User: Which surface of CmtR, a bacterial helix-turn-helix transcriptional regulator, does this 90-residue minibinder cover?

Target: MAERTREQVDNRARHPRIAAPHVRSSDSTSDVPSEILARFLHALADPTRLRILEHLSRDGELHVSALVERLGQPQGRVSAHLSCLRTCGFVRVRQDGKFRYYALADHRIPALLALARELARPNAAAIASCIIATRHDPPEET

Starting binder: SEAEEQEIRDIRAILEGLRSGDPHPFFIAFFDALPSNSVSEDTLAERLSRSPNLRRYREVFKEIEQDFGEEDADILERARRIFEEARRRQ

The predicted pose of the binder on its target:
Amino acid sequence: MAERTREQVDNRARHPRIAAPHVRSSDSTSDVPSEILARFLHALADPTRLRILEHLSRDGELHVSALVERLGQPQGRVSAHLSCLRTCGFVRVRQDGKFRYYALADHRIPALLALARELARPNAAAIASCIIATRHDPPEET
Amino acid sequence: SEAEEQEIRDIRAILEGLRSGDPHPFFIAFFDALPSNSVSEDTLAERLSRSPNLRRYREVFKEIEQDFGEEDADILERARRIFEEARRRQ
Repeated sequence: MAERTREQVDNRARHPRIAAPHVRSSDSTSDVPSEILARFLHALADPTRLRILEHLSRDGELHVSALVERLGQPQGRVSAHLSCLRTCGFVRVRQDGKFRYYALADHRIPALLALARELARPNAAAIASCIIATRHDPPEET
Repeated sequence: SEAEEQEIRDIRAILEGLRSGDPHPFFIAFFDALPSNSVSEDTLAERLSRSPNLRRYREVFKEIEQDFGEEDADILERARRIFEEARRRQ
């Protein structure tokens, strides 16, 4: 009799959940489920957010207006990116009166970004041309 | 035209975020579209009102407001209007 222990059950849509990491256990980060880790890393999958983290790494704590100036982008867009980074645990905010100041949430973030760059460098050309050699493809979604 | 192409890209990014249930890509696309008025508030409210993620996104929006200051008041007020209209339609 043929073996039929496999069932194809593929009806669960992926639910992106991003939780603030303000409740950190003493457990190793290796215990983080892959889904959570993927969402955490996905916050880095944007050039503007990477540039924000680089500016904070280099210059320390910055007010939103300083980030707007450095990025050359509208403040509302910068504020939305900062919110993504804050909720994912990459930056923290300090309020001083009506001013909001952002800084890296953890001193290890610059090392994380540096390692990511080292790993990407040998494949930079392939990454740049991967699947989408240029930005000529229309956003065709159905 | 470039304006029409931008509207299509903005609408598609917003719809993808709504379908995915991932609040961060949705809000990035949402706040990217508001300053240009590339997608009307009525369209945004209608699409949000049909999403099973509306309640969760309203809760995330309240947290996101923490990252907006006085210089973002117009954009934030428009966002609030859109979410309230979406809630009312649901």

Advisor: Mainly the target helix running from Q75 to T87, along with nearby K98 and Y102. The binder meets it with helix 2, helix 4 and the loop after helix 4. All structures and outcomes here are model predictions, untested by experiment. Each mutant is compared with the parent, the best design up to that point.

User: I28L: keep or toss, binding-wise?

Advisor: Either; predicted binding is about the same, so the parent stays. In helix 2, I28 rests on the target's A80 and H81. Leucine touches R49 and C84 instead, while binder H24 stops packing on T87. The similarly sized side chain seems to trade one patch for another.

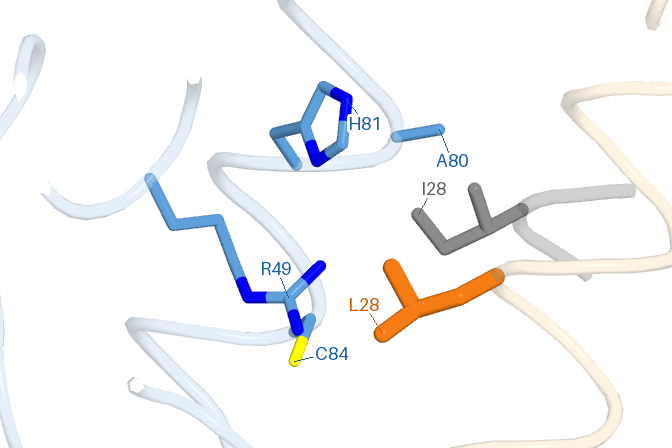
I28L near target R49, A80, H81 and C84, with the old side chain gray, the new one orange and target residues blue. Dashes in these pictures mark polar contacts in a single prediction; a bond that most other predictions lack is treated as absent in the text.

User: Would H24Q, I64S and D72Q together help or hurt the interaction?

Advisor: Hurt, by the prediction. In the parent, H24 sits against the target's C84 and T87, I64 against S83, and D72 against Q75. The mutant has no reliable docked structure. Losing nonpolar bulk at 64 may matter, but the edits cannot be separated.

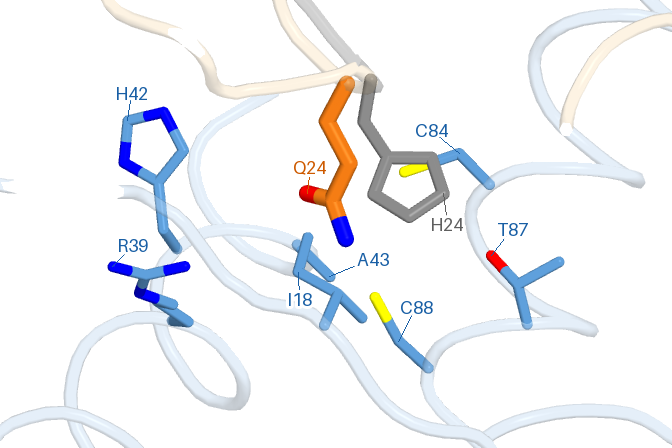
H24Q, overlaid on the parent's pose, near target H42, C84 and T87.

User: Assess whether E71S is likely to gain or lose affinity.

Advisor: Likely to lose a lot. The binder's loop residue E71 lies against the target's Q75 and hydrogen-bonds to it. With serine, no dependable binding mode emerges, perhaps because the short side chain cannot reach that partner.

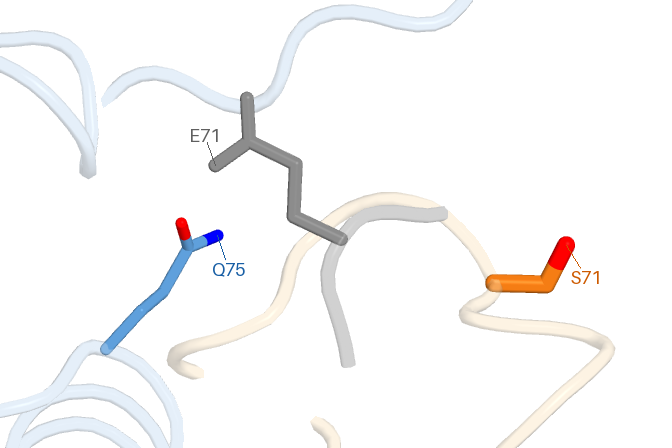
E71S, overlaid on the parent's pose, beside target Q75.

User: Should I prioritize R56K when choosing which binders to make?

Advisor: No particular reason; computed binding is essentially unchanged, and R56 stays. This helix 4 arginine sits near the target's R39, a like charge. Lysine, still positive, makes no lasting contact, while binder D32 gains packing on R77. The position seems peripheral.

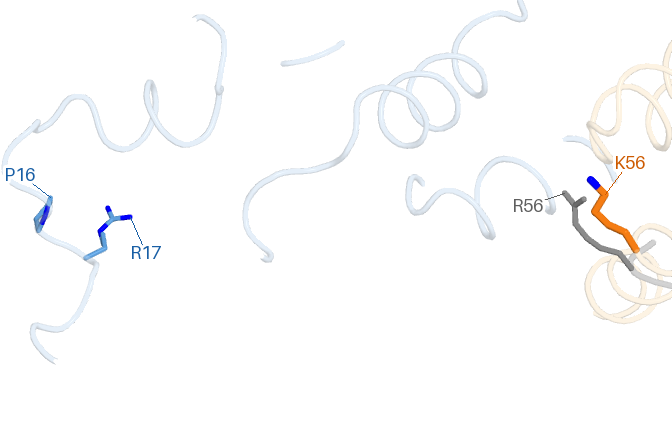
R56K with target P16 and R17.

User: Quick question: does D72F make the binder bind better?

Advisor: No, it is predicted to bind far worse. Binder D72 touches the target's Q75 and hydrogen-bonds to the backbone of G76 near the start of the helix, where a negative charge is generally welcome. A phenyl ring offers neither charge nor hydrogen bond, which may explain why the mutant's placement becomes uncertain.

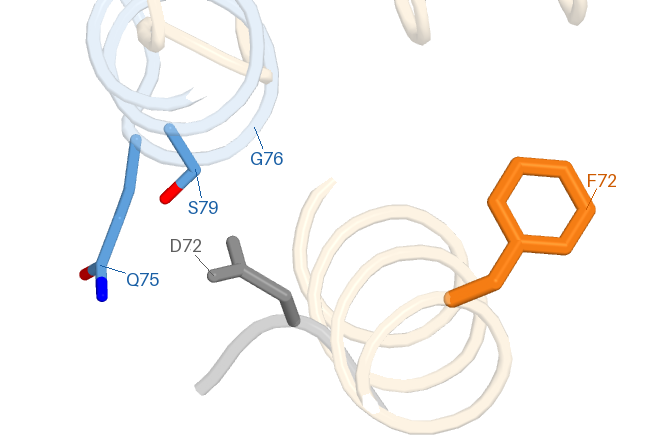
D72F, overlaid on the parent's pose, near target Q75, G76 and S79.

User: Is it correct that the mutant with D22N, I64E and E71H outperforms the parent?

Advisor: Incorrect; it underperforms badly in the model. Binder D22 only grazes the target's H42, whereas I64 lies on S83 and E71 bonds to Q75. The mutant finds no convincing pose. Putting a charge at 64 or losing the glutamate at 71 could each be responsible.

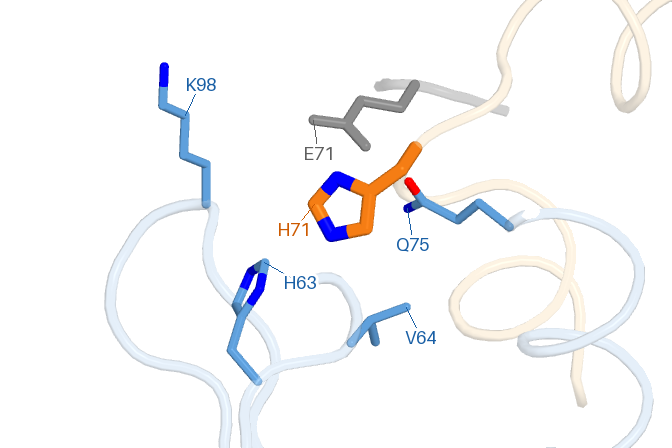
E71H, overlaid on the parent's pose, near target V64, Q75 and K98.

User: E63K, E70L and E71I: keep or toss?

Advisor: Toss; predicted binding worsens sharply. The parent's E63 forms a salt bridge with the target's R86, E70 leans on K98, and E71 bonds to Q75. No trustworthy complex remains. Removing acids beside a basic surface, and reversing one of them, is a plausible collective cause.

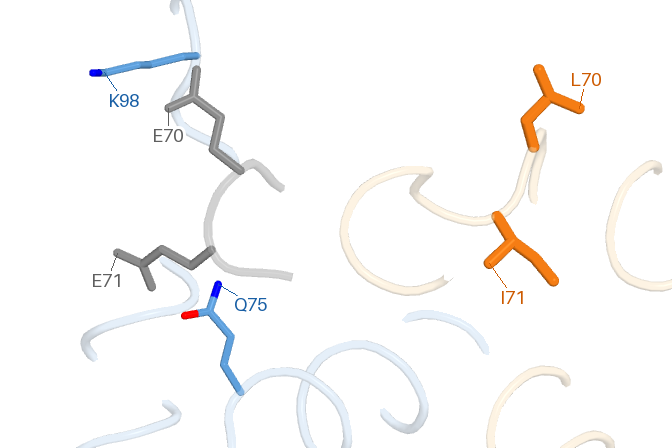
E70L and E71I, overlaid on the parent's pose, with target Q75 and K98.

User: Would Q66L help or hurt?

Advisor: Help, with a large predicted gain, and this mutant becomes the parent. In helix 4, Q66 only brushes the target's R86 and R100. Leucine packs against R100, whose long side chain offers nonpolar surface as well as charge.

The pose also shifts. Binder I28 and F31 leave A80 for R77 and G76, respectively, and E63 trades a backbone hydrogen bond to R86 for packing against it. The gain probably reflects this reseating along with the leucine's own contact.

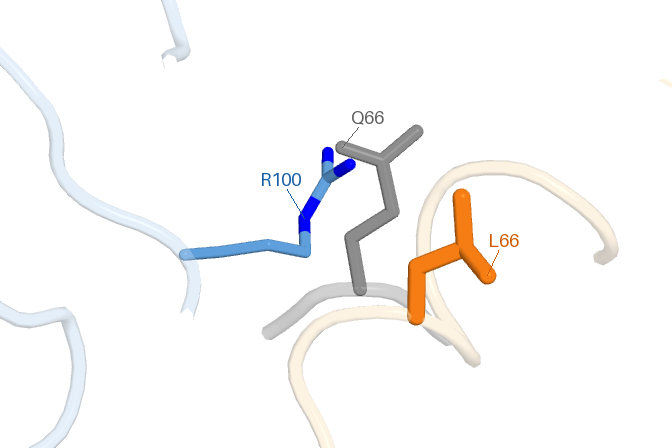
Q66L beside target R100, with the old binder overlaid on the new pose.

User: Is a mutant with I28A, D32Y and L66F likely to gain or lose affinity?

Advisor: Likely to lose heavily. Binder I28 now lies on the target's R77 and H81, D32 pairs with the charge of R77, and L66 covers R100. The edits shrink the first, neutralize the second and enlarge the third. Docking becomes unreliable, and no single edit can be blamed.

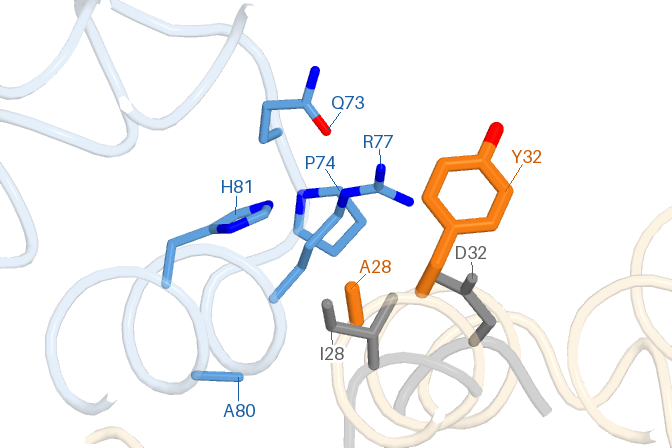
I28A and D32Y near target R77, A80 and H81.

User: Should I prioritize I64F?

Advisor: No, deprioritize it; expected binding falls steeply. Binder I64 nestles against the target's S79, A80 and S83, small residues that let the helices approach closely. Phenylalanine leaves no well-defined pose. It is hydrophobic too, so the spot probably demands a particular size and shape.

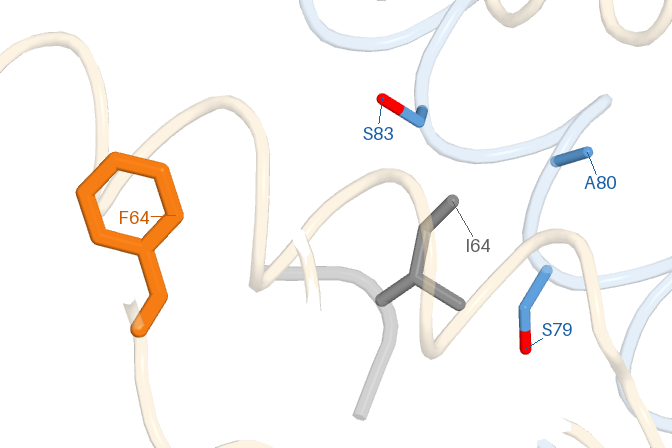
I64F, overlaid on the parent's pose, against target S79, A80 and S83.

User: Does D67S improve binding?

Advisor: No, modelled binding is much weaker. From helix 4, D67 packs among the target's V64, S79 and Y102, hydrogen-bonds to S79 and Y102, and forms a salt bridge with R100. Serine keeps V64 and S79 and adds a backbone hydrogen bond with Q75, but loses Y102 and R100. A precisely placed carboxylate appears to be what this site needs.

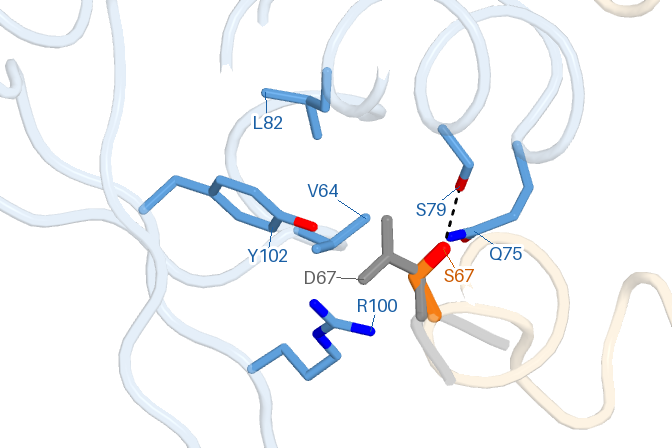
D67S among target V64, Q75, S79, R100 and Y102.

User: Is it correct to say that I28F outperforms the parent?

Advisor: Incorrect; it is predicted to underperform. Binder I28 contacts the target's R77 and H81, while phenylalanine keeps H81 and swaps R77 for A80. Binder D67 gains a backbone hydrogen bond with Q75, evidently without compensating. Since leucine was tolerated in the earlier parent, a medium aliphatic side chain may fit best.

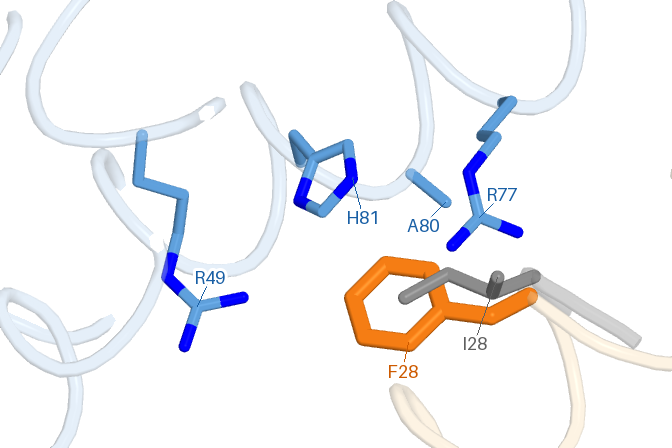
I28F near target R49, R77, A80 and H81.

User: I28S, E63Y and D67E: keep or toss?

Advisor: Toss; computed binding drops a long way, and the binder no longer settles into a clear position. The edits remove I28's bulk from the target's R77 and H81, take away E63's salt bridge with R86, and lengthen the acid facing S79, R100 and Y102. Any of these could contribute.

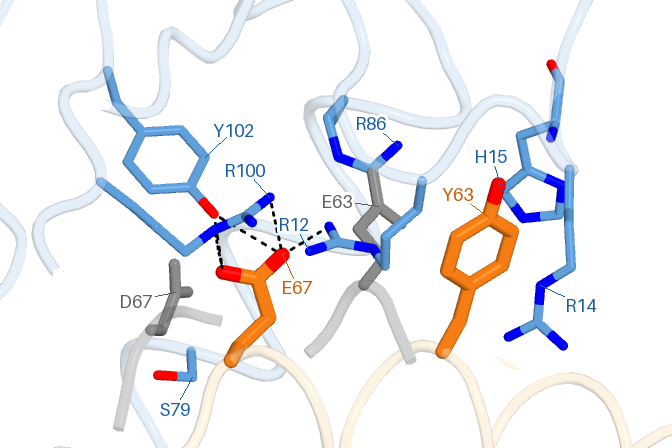
D67E and E63Y near target S79, R86, R100 and Y102.

User: Would F31Q, E63A and I64A help or hurt?

Advisor: Hurt, severely, according to the model. Binder F31 covers the target's G76, where the lack of a side chain leaves room for a ring. E63 engages S83 and R86, and I64 fills the space by S79, A80 and S83. The mutant cannot be placed with confidence, plausibly because both binder helices lose contacts at once.

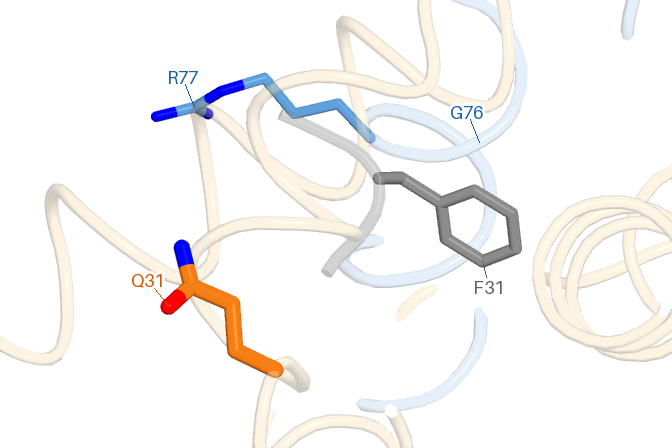
F31Q, overlaid on the parent's pose, with target G76 and R77.

User: Assess whether a mutant with E7R, H24F and P35D is likely to gain or lose affinity.

Advisor: Likely to gain, and it becomes the parent with all three edits. At binder position 24, phenylalanine gives up histidine's hydrogen bonds to the target's S83 and C84 backbone, but packs across S83, C84 and T87. D35 touches the target's P74, where proline had no steady contact. Position 7, in helix 1, has no steady target contact either way. The added packing may explain the gain, though no edit is isolated.

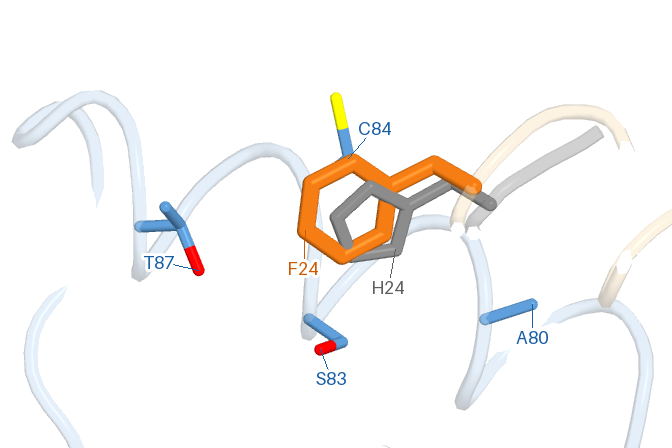
H24F against target A80, S83, C84 and T87.

User: Should I prioritize D67E on its own?

Advisor: No, deprioritize it; predicted binding falls greatly. Glutamate keeps the hydrogen bond to the target's Y102, but leaves V64, S79 and R100 for S83 and R86. Binder E63 meanwhile loses its hydrogen bond to S83, packing on R86 and salt bridge with R100. The longer acid seems to intrude on its neighbor's partners. Taken with D67S, this suggests that both charge and length matter.

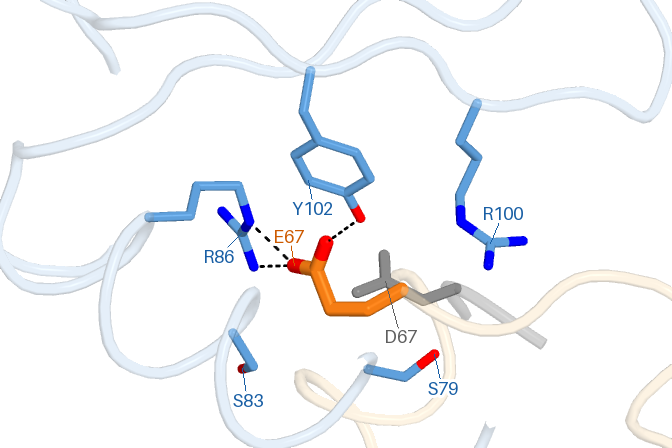
D67E near target S79, S83, R86, R100 and Y102, with the old binder overlaid on the new pose.

User: Do F24M, D32E and I64K make it bind better?

Advisor: No, it is expected to bind much worse. M24 keeps only the target's C84 from the ring's patch, and K64 merely skims the helix that isoleucine packed against. E32 retains the salt bridge with R77. The pose shifts, and binder E63 loses its hold on S83 and R86. New hydrogen bonds from binder D35 to the G76 and R77 backbone apparently cannot offset these losses.

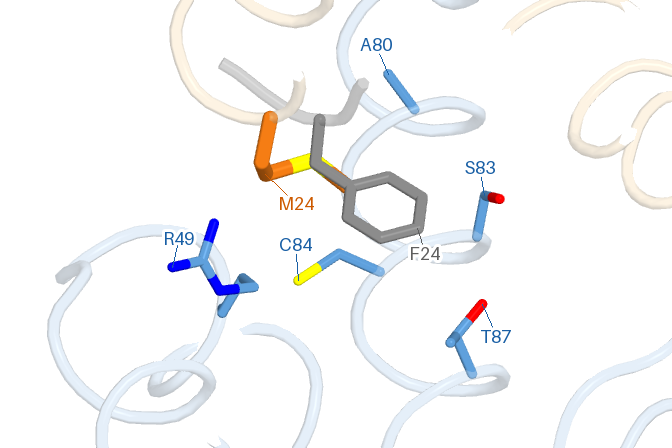
F24M near target S83, C84 and T87.

User: Is it correct that D35E, N37D and I64M together outperform the parent?

Advisor: Incorrect; predicted binding is far poorer. E35 keeps the target's P74 and adds a hydrogen bond to the G76 backbone, while loop position 37 makes no steady contact before or after. M64 keeps A80 and S83 but loses S79. As the pose moves, binder F31 leaves G76 and E63 loses its bond to S83. Losing isoleucine's shape is a plausible cause, but it is not isolated here.

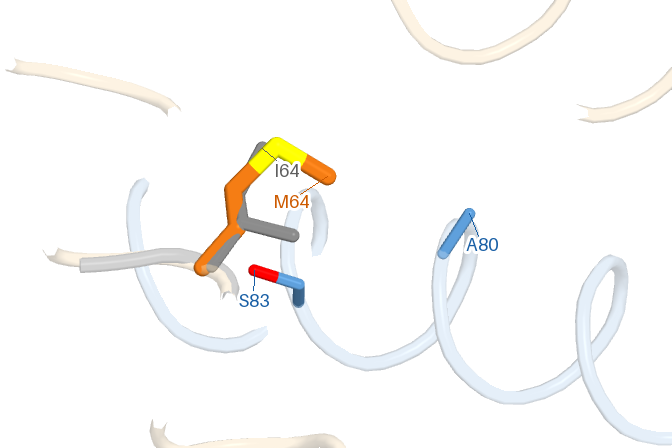
I64M with target A80 and S83, the old binder overlaid on the new pose.

User: Which design is best overall, and what does this target want?

Advisor: The best carries E7R, H24F, P35D and Q66L. It is predicted to bind far better than the start, with a confidently modelled interface.

Final binder: SEAEEQRIRDIRAILEGLRSGDPFPFFIAFFDALDSNSVSEDTLAERLSRSPNLRRYREVFKEIELDFGEEDADILERARRIFEEARRRQ

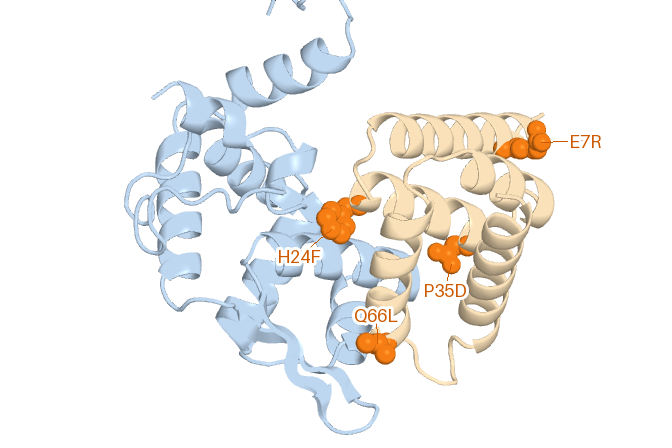
The final complex, with the target pale blue, the binder pale orange and side chains that differ from the start as orange spheres.

The predictions favor close packing along the target helix, bordered by acids that meet its arginines. On binder helix 4, they favor isoleucine at 64 against S79, A80 and S83, leucine at 66 on R100, and aspartate at 67 linking S79, R100 and Y102. E63 pairs with R86 and R100, though it changes only in combined mutants.

On helix 2, they favor a medium aliphatic residue at 28. With less direct evidence, they also favor rings at 24 and 31 over the target's C84 and G76, and an acid at 32 facing R77. In the binder's loop, F68 and D72 lie against the target's Q75. E71 matters in the starting design, although it has no steady contact in the final one.

The predictions argue against aromatic rings at binder positions 28, 64 and 72, serine at 67 or 71, and even the modest lengthening of D67 to glutamate.